User: The target is a Barstar (barnase inhibitor) domain-containing protein from Roseibium album.

Target sequence: MKRNIKGLTAGLSPLSRQTILQVESLAGAADVIETVDEARRAQKFDFDGNLMRTWPELVEEMGAGLGFQSGNNGYDFVLAAYRDCMRDVIDDHEAGVLLVISNAGRLLNRDRKYSFSQWVELIGDVALYAGETITDGQWWDRGPRYFKVILEVASSARTSRRS

Starting minibinder: MEDKIEIRRYSAPGVEAEIITKGGEMILNIASEKPLKSISKDLKGKSVEEAEKFLEEFIKKYLS

This is the structural model for those sequences.
């Protein structure tokens, strides 16, 4: 009713400019991922929003999973540093990157400094970076790279009350 | 408690956009094809209708 939403298949297409996609079931998402060549070939990284309710928790989990070392305590790892590390992750994965976040309703929901909206803005910046064509005439030249984020969300019509 | 997330998606020739809400937060993302550009606006305190009006005005200027 409130949504005029393309299905997950359309959102996963490299032709779609949608970066943040939502699903109500990761099991169903896994089947769809296999049907889209670029999503199937992408490096997949799974994260649990229950473990990333604050910025320090997010940095710890994603740093470990994506292979960037913050070296920093908590909030000393600022948004700009996270953005730069995510851009490095894009540059390290020629086949592309697919982030899969379970329990996304918990993501940054207990943080007092950095919001979900600020994280979404950073993801958009990383997606724009991934989509660039670099034509410097040098060995690091590249075409666009695949980058998508799947958020597992509760149904808008039926929110779980088991907390 | 988990926050409820809703994503509303919109399209026009050369433009894709979304309004994302989570808890009390709202963000409007607009992506254009040429130039390849992304605009993100934190719309805390605005209604979805106000965000949709902003987006409609943006698309009209983009297509003009």
């Amino acid at each position: 009713m409130k949504r005029n939403i393309k299905g997950l298949t359309a959102g996963l297409s490299p032709l779609s400019r949608q970066t943040i996609l939502q699903v109500e079931s990761l099991a169903g998402a896994a089947d769809v991922i296999e049907t889209v060549d670029e999503a199937r070939r992408a490096q997949k990284f799974d994260f649990d929003g229950n473990l990333m309710r604050t910025w320090p928790e997010l940095v710890e989990e994603m740093g470990a999973g994506l292979g960037f070392q913050s070296g920093n305590n908590g909030y000393d790892f600022v948004l700009a540093a996270y953005r730069d590390c995510m851009r490095d992750v894009i540059d390290d994965h020629e086949a592309g990157v697919l982030l899969v976040i379970s329990n996304a309703g918990r993501l940054l929901n207990r943080d007092r400094k950095y919001s979900f909206s600020q994280w979404v803005e950073l993801i958009g910046d990383v997606a724009l970076y991934a989509g660039e064509t670099i034509t410097d005439g040098q060995w690091w030249d590249r075409g666009p790279r695949y980058f998508k984020v799947i958020l597992e969300v509760a149904s808008s019509a039926r929110t779980s009350r088991r907390s | 408690m988990e926050d409820k997330i809703e994503i509303r998606r919109y399209s026009a020739p050369g433009v894709e956009a979304e309004i994302i809400t989570k808890g009390g937060e709202m963000i409007l993302n607009i992506a254009s094809e040429k130039p390849l550009k992304s605009i993100s606006k934190d719309l805390k305190g605005k209604s979805v209708e106000e965000a949709e009006k902003f987006l409609e005005e943006f698309i009209k200027k983009y297509l003009s």

Expert: The structures and binding effects here are model predictions, so experiments might show something different.

User: Should I prioritize E2D+G14V+E33D when choosing which binders to make?

Expert: No, predicted binding falls sharply. Binder E2 rests against target G105 and R106, while binder G14 and E33 only graze target R17. The mutant has no reliable modelled pose, and the loss cannot be assigned to any one substitution. The starting design remains the running best.

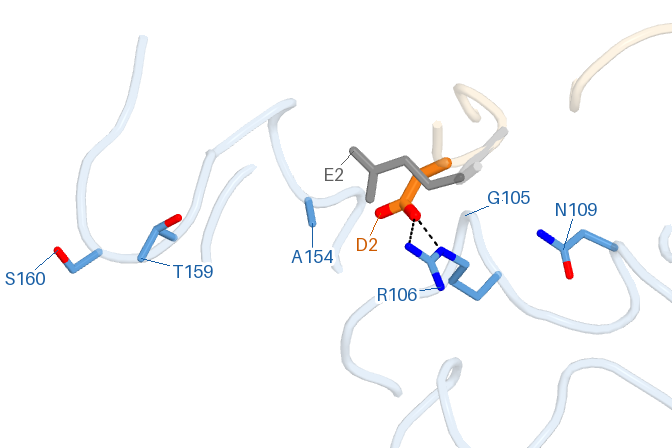
E2D near target G105 and R106, with the old side chain gray, the new one orange and target residues blue. Each close-up shows one of several predicted models, with close polar atoms joined by dashes; the description keeps to bonds found in a majority of the models.

User: Suppose someone swaps in E6D. Is that an upgrade for binding?

Expert: No, it is predicted to be a wash. Binder residue 6, in the first strand, brushes target Q22 both before and after. Aspartate keeps the charge, and its shorter reach seems to matter little. The substitution is not kept.

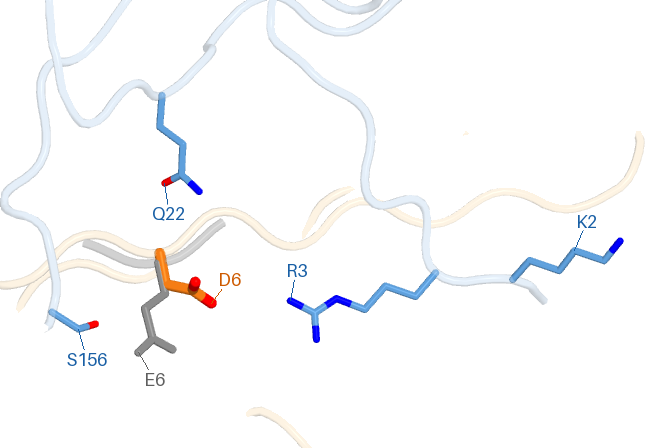
E6D with target K2, R3 and Q22.

User: Good or bad for binding: I7E?

Expert: Very bad, by prediction, so it is dropped. Binder I7 lies against target I20 and Q22 and hydrogen-bonds to Q22 through its backbone. With glutamate, the model finds no dependable pose. A charge is probably a poor replacement for a strand-favoring, hydrophobic side chain beside target I20.

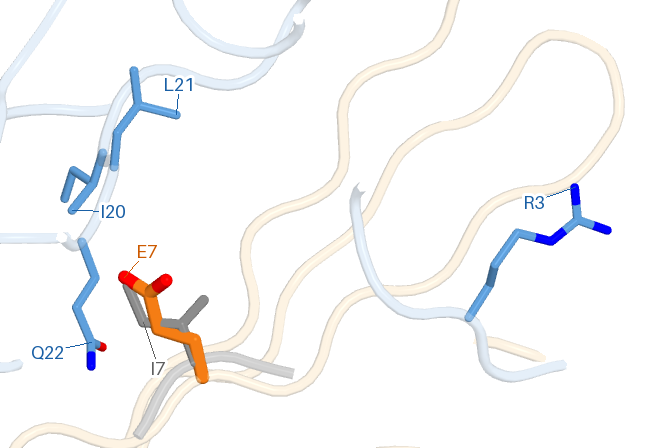
I7E with target I20, L21 and Q22.

User: Does binding get worse or better with E25N?

Expert: Worse, the model predicts. Binder E25, in the third strand, contacts target F116 and hydrogen-bonds to S115, S117 and the backbone of F116 and S117. The mutant's placement is uncertain. Shorter, neutral asparagine likely cannot reproduce the carboxylate's network, and E25 stays.

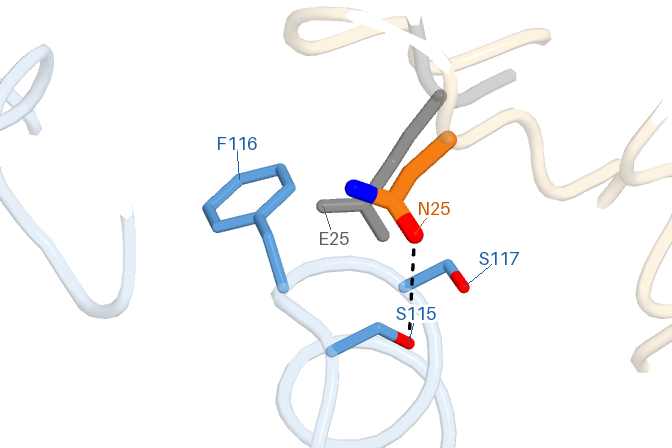
E25N with target S115, F116 and S117.

User: What is the binding consequence of E2I+R8K+S32P?

Expert: Decline, as predicted, so none is kept. Binder E2 contacts target G105 and R106, binder R8 has no stable partner, and binder S32 skims target R17. No trustworthy pose emerges for the mutant. Losing the acid near target R106 could matter, as could putting proline in a strand, but neither is tested alone.

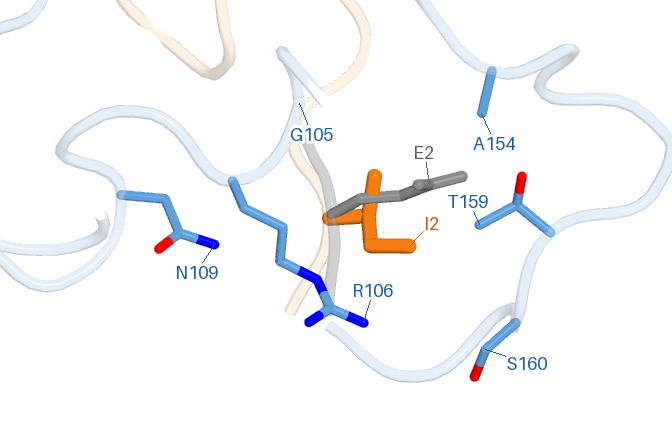
E2I with target G105, R106 and N109.

User: Is E6V likely to hurt the interaction?

Expert: Yes, it is expected to hurt badly and is discarded. Binder E6 only brushes target Q22, yet the valine mutant cannot be placed with confidence. The contacts do not explain this. Since aspartate is tolerated, the position may need a negative charge or simply a polar side chain.

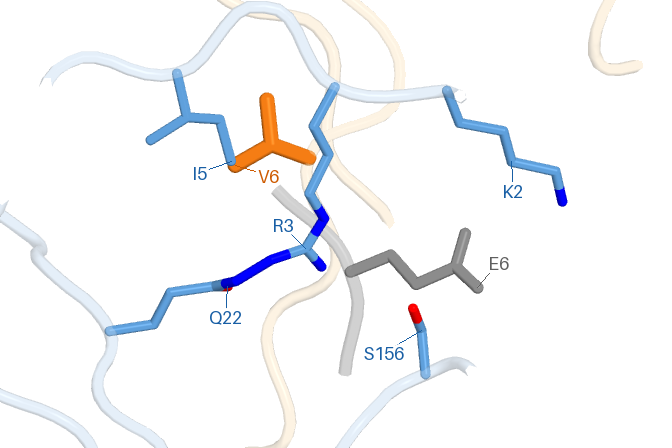
E6V laid onto the earlier design's pose, with target K2, R3 and Q22.

User: Should R8H+E16N+E33Y be a priority to make?

Expert: No, computed binding drops steeply. Binder E16, in the second strand, lies against target R17 and hydrogen-bonds to its backbone. Binder E33 grazes the same arginine, and binder R8 has no lasting contact. The mutant's pose is unresolved. Removing acids near target R17 is a plausible but unproven cause. The running best is unchanged.

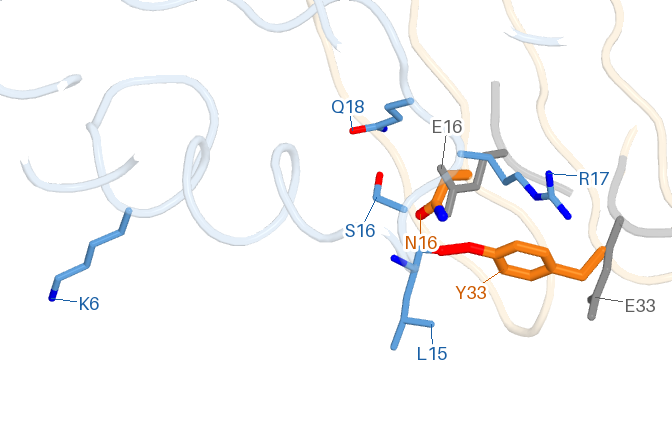
E16N+E33Y with target S16, R17 and Q18.

User: Would swapping in K37E be an upgrade?

Expert: No, predicted binding is about the same. Binder K37, in the fourth strand, just reaches target L128, and glutamate makes no steady contact. Tolerating a charge reversal suggests that this side chain contributes little. The substitution is not carried forward.

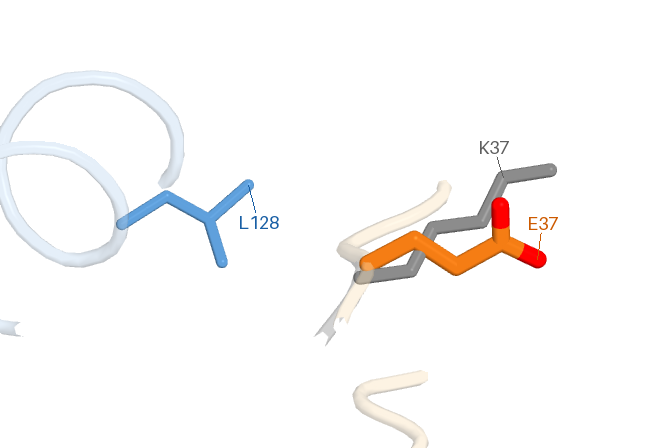
K37E with target L128.

User: Is E25P good or bad for binding?

Expert: Bad, with a large predicted loss, so E25 stays. The mutant has no credible pose. Proline cannot supply the side-chain hydrogen bonds to target S115 through S117, and it may also distort the binder's strand, which could be why it fares worse than asparagine.

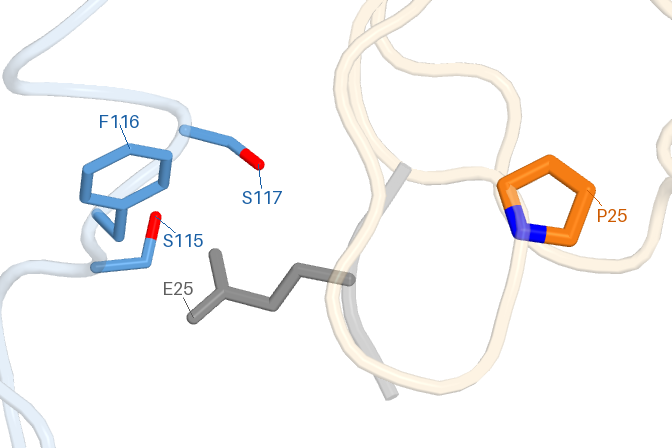
E25P laid onto the earlier design's pose, with target S115, F116 and S117.

User: Is binding worse or better with R9S+E18I+I27V?

Expert: Much better, according to the prediction. Binder R9 hydrogen-bonds to target Q18 and the backbone of target I20. Serine keeps a bond to Q18, gives up the one to I20 and pairs backbone to backbone with target N4. Binder E18 only grazes target I20, whereas isoleucine settles against target Q18. Binder V27 retains the contacts of I27 with target S117 and V120, but not E121.

Elsewhere, binder E16 gains a hydrogen bond to target S16, and binder I20 meets target I20. Trading long, charged side chains for compact ones may let the target's N-terminal stretch lie along the binder's first strand, though no substitution can be credited alone. All three enter the new running best.

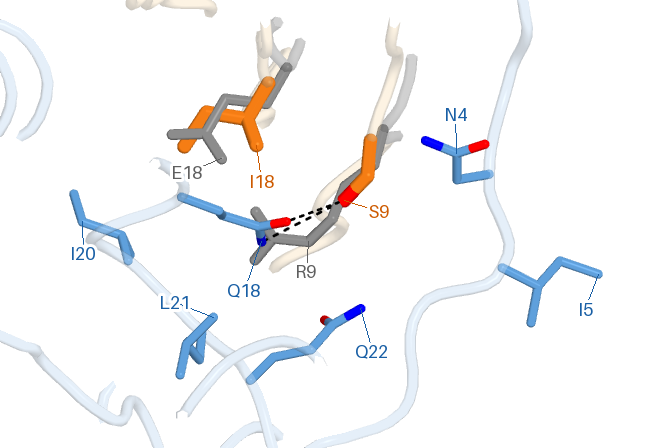
R9S+E18I with target N4, Q18 and I20.

User: What verdict describes the binding consequence of S11N?

Expert: Decline, and the predicted drop is large. In the running best, binder S11 pairs with the backbone of target K2 and hydrogen-bonds to target N4. The mutant yields no convincing pose and is set aside. Asparagine's weak preference for strands might disturb that pairing.

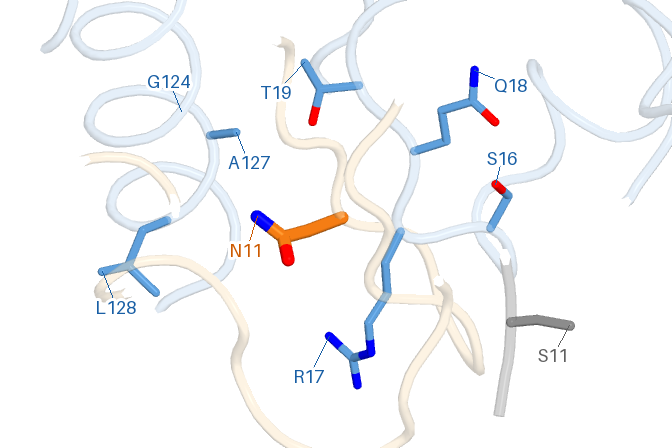
S11N laid onto the earlier design's pose, with target S16, R17 and Q18.

User: Is E33H+L36K+S38H likely to hurt the interaction?

Expert: Yes, considerably, in the model. Binder residue 33 still contacts target R17, and binder residue 36 still contacts target L128. Binder H38 presses against target G124 and L128, which serine only skims, but binder E16 loses a salt bridge to target K6. Removing an acid beside arginine and putting lysine against leucine may both be unfavorable, although their effects cannot be separated. None is kept.

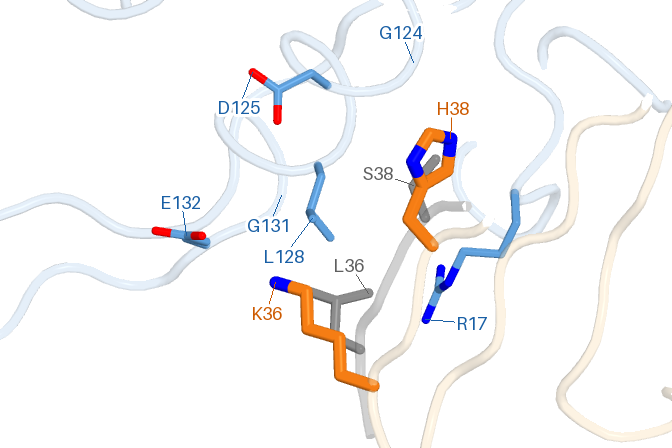
L36K+S38H with target G124, L128 and E132.

User: Should I prioritize R8V+Y10Q+E25R?

Expert: No, expected binding falls a long way, and the running best stands. Binder R8 now lies against target R3 despite their like charges, and binder Y10 contacts target M1 and R3. The mutant has no reliable pose. Reversing the charge of binder E25 is a reasonable suspect given the earlier losses there, but removing the tyrosine ring could also matter.

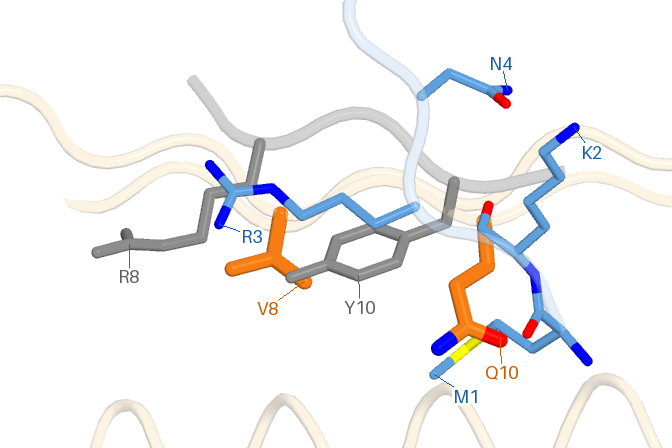
Y10Q+R8V laid onto the earlier design's pose, with target M1 through N4.

User: Suppose someone swaps in I59Y. Is that an upgrade?

Expert: No, it is a major predicted downgrade, so I59 stays. This residue in the binder's helix touches target M1, and with tyrosine the model cannot settle on a pose. The larger ring may crowd that methionine or disturb the binder's own packing.

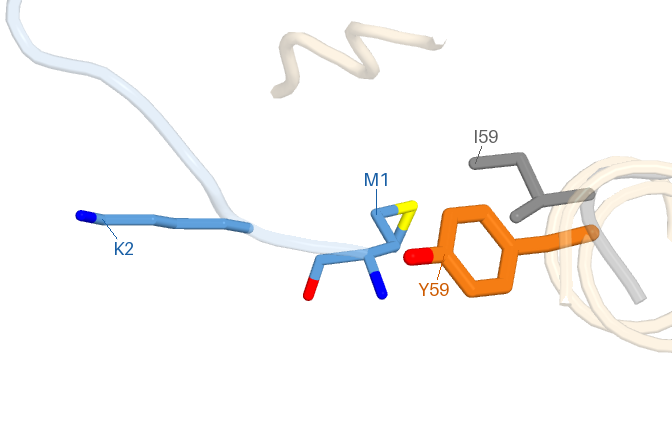
I59Y laid onto the earlier design's pose, with target M1 and K2.

User: Good or bad for binding: S11E?

Expert: Good, by prediction, and it joins the running best. Binder E11 keeps the backbone pairing with target K2 and the hydrogen bond to target N4, and now also rests against N4. Binder S38 and E56 gain hydrogen bonds to the backbones of target G124 and M1, respectively. Glutamate may suit the strand better than asparagine and reach farther than serine, with a charge that complements the target's basic N-terminus.

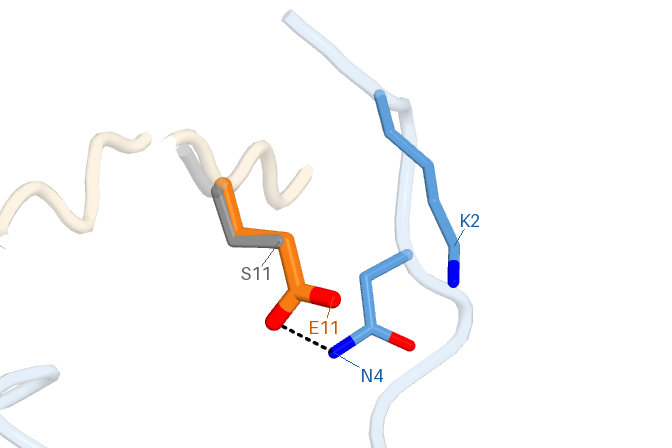
S11E with target K2 and N4.

User: Does A31Q make binding worse or better?

Expert: Better, the model suggests. Binder A31, in the third strand, touches target R17. Glutamine instead hydrogen-bonds to the backbone of G124 in a target helix, which alanine's methyl group cannot do. That bond probably outweighs the loss of the one between binder E56 and target M1. This mutant becomes the running best.

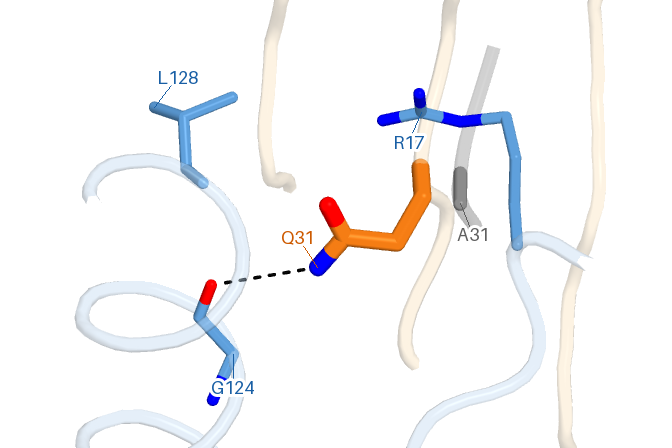
A31Q with target R17, G124 and L128.

User: What does A12G+E16Y+I59E do to binding?

Expert: Decline, a steep one by prediction. Binder A12 grazes target M1 and binder I59 rests against it, while binder E16 contacts target S16 and R17 and hydrogen-bonds to the backbone of R17 and Q18. The mutant's pose is uncertain. Glycine may loosen the strand, tyrosine may break those bonds, and a charge may sit poorly against methionine. No cause is isolated, and none of the three is kept.

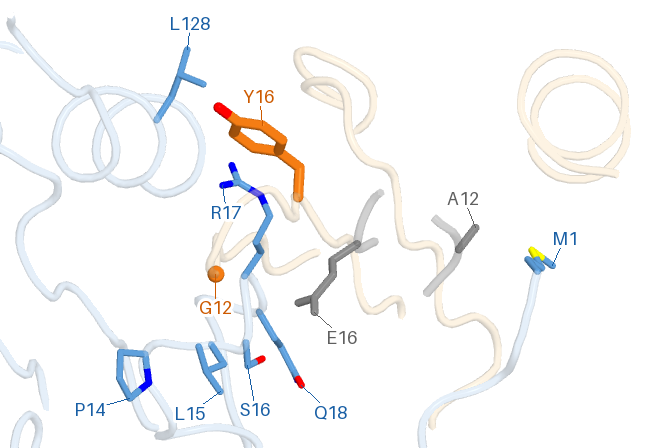
E16Y+A12G laid onto the earlier design's pose, with target M1, S16, R17 and Q18.

User: Which design is best overall, and what does this target want?

Expert: The best carries R9S+S11E+E18I+I27V+A31Q. It is predicted to bind far better than the start, with a confidently modelled interface.

Final sequence: MEDKIEIRSYEAPGVEAIIITKGGEMVLNIQSEKPLKSISKDLKGKSVEEAEKFLEEFIKKYLS

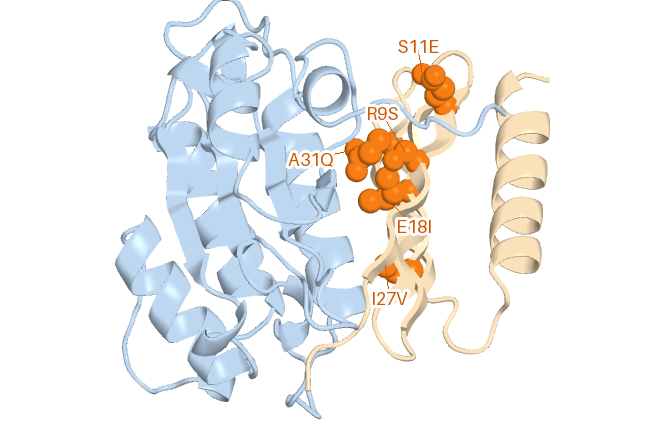
The final complex, with the target pale blue, the binder pale orange and side chains that differ from the start as orange spheres.

The predictions favor a binder whose first strand pairs with target K2 and N4 through the backbones of E11 and S9. They favor hydrophobic side chains at binder 7, 18, 20 and 27, along the surface formed by target Q18, I20, Q22, F116 and V120, and isoleucine at binder 59 against target M1. The benefit of S9, I18 and V27 is seen only as a set.

For polar contacts, they favor binder E25 at target F116 and S117, binder Q31 at the backbone of target G124, and an acid at binder 6. Binder E2 beside target R106, and E16 and E33 beside target R17, look worth keeping, though they change only in combined mutants.

The substitutions to avoid on these predictions are valine at binder 6, glutamate at 7, asparagine at 11, asparagine or proline at 25, and tyrosine at 59.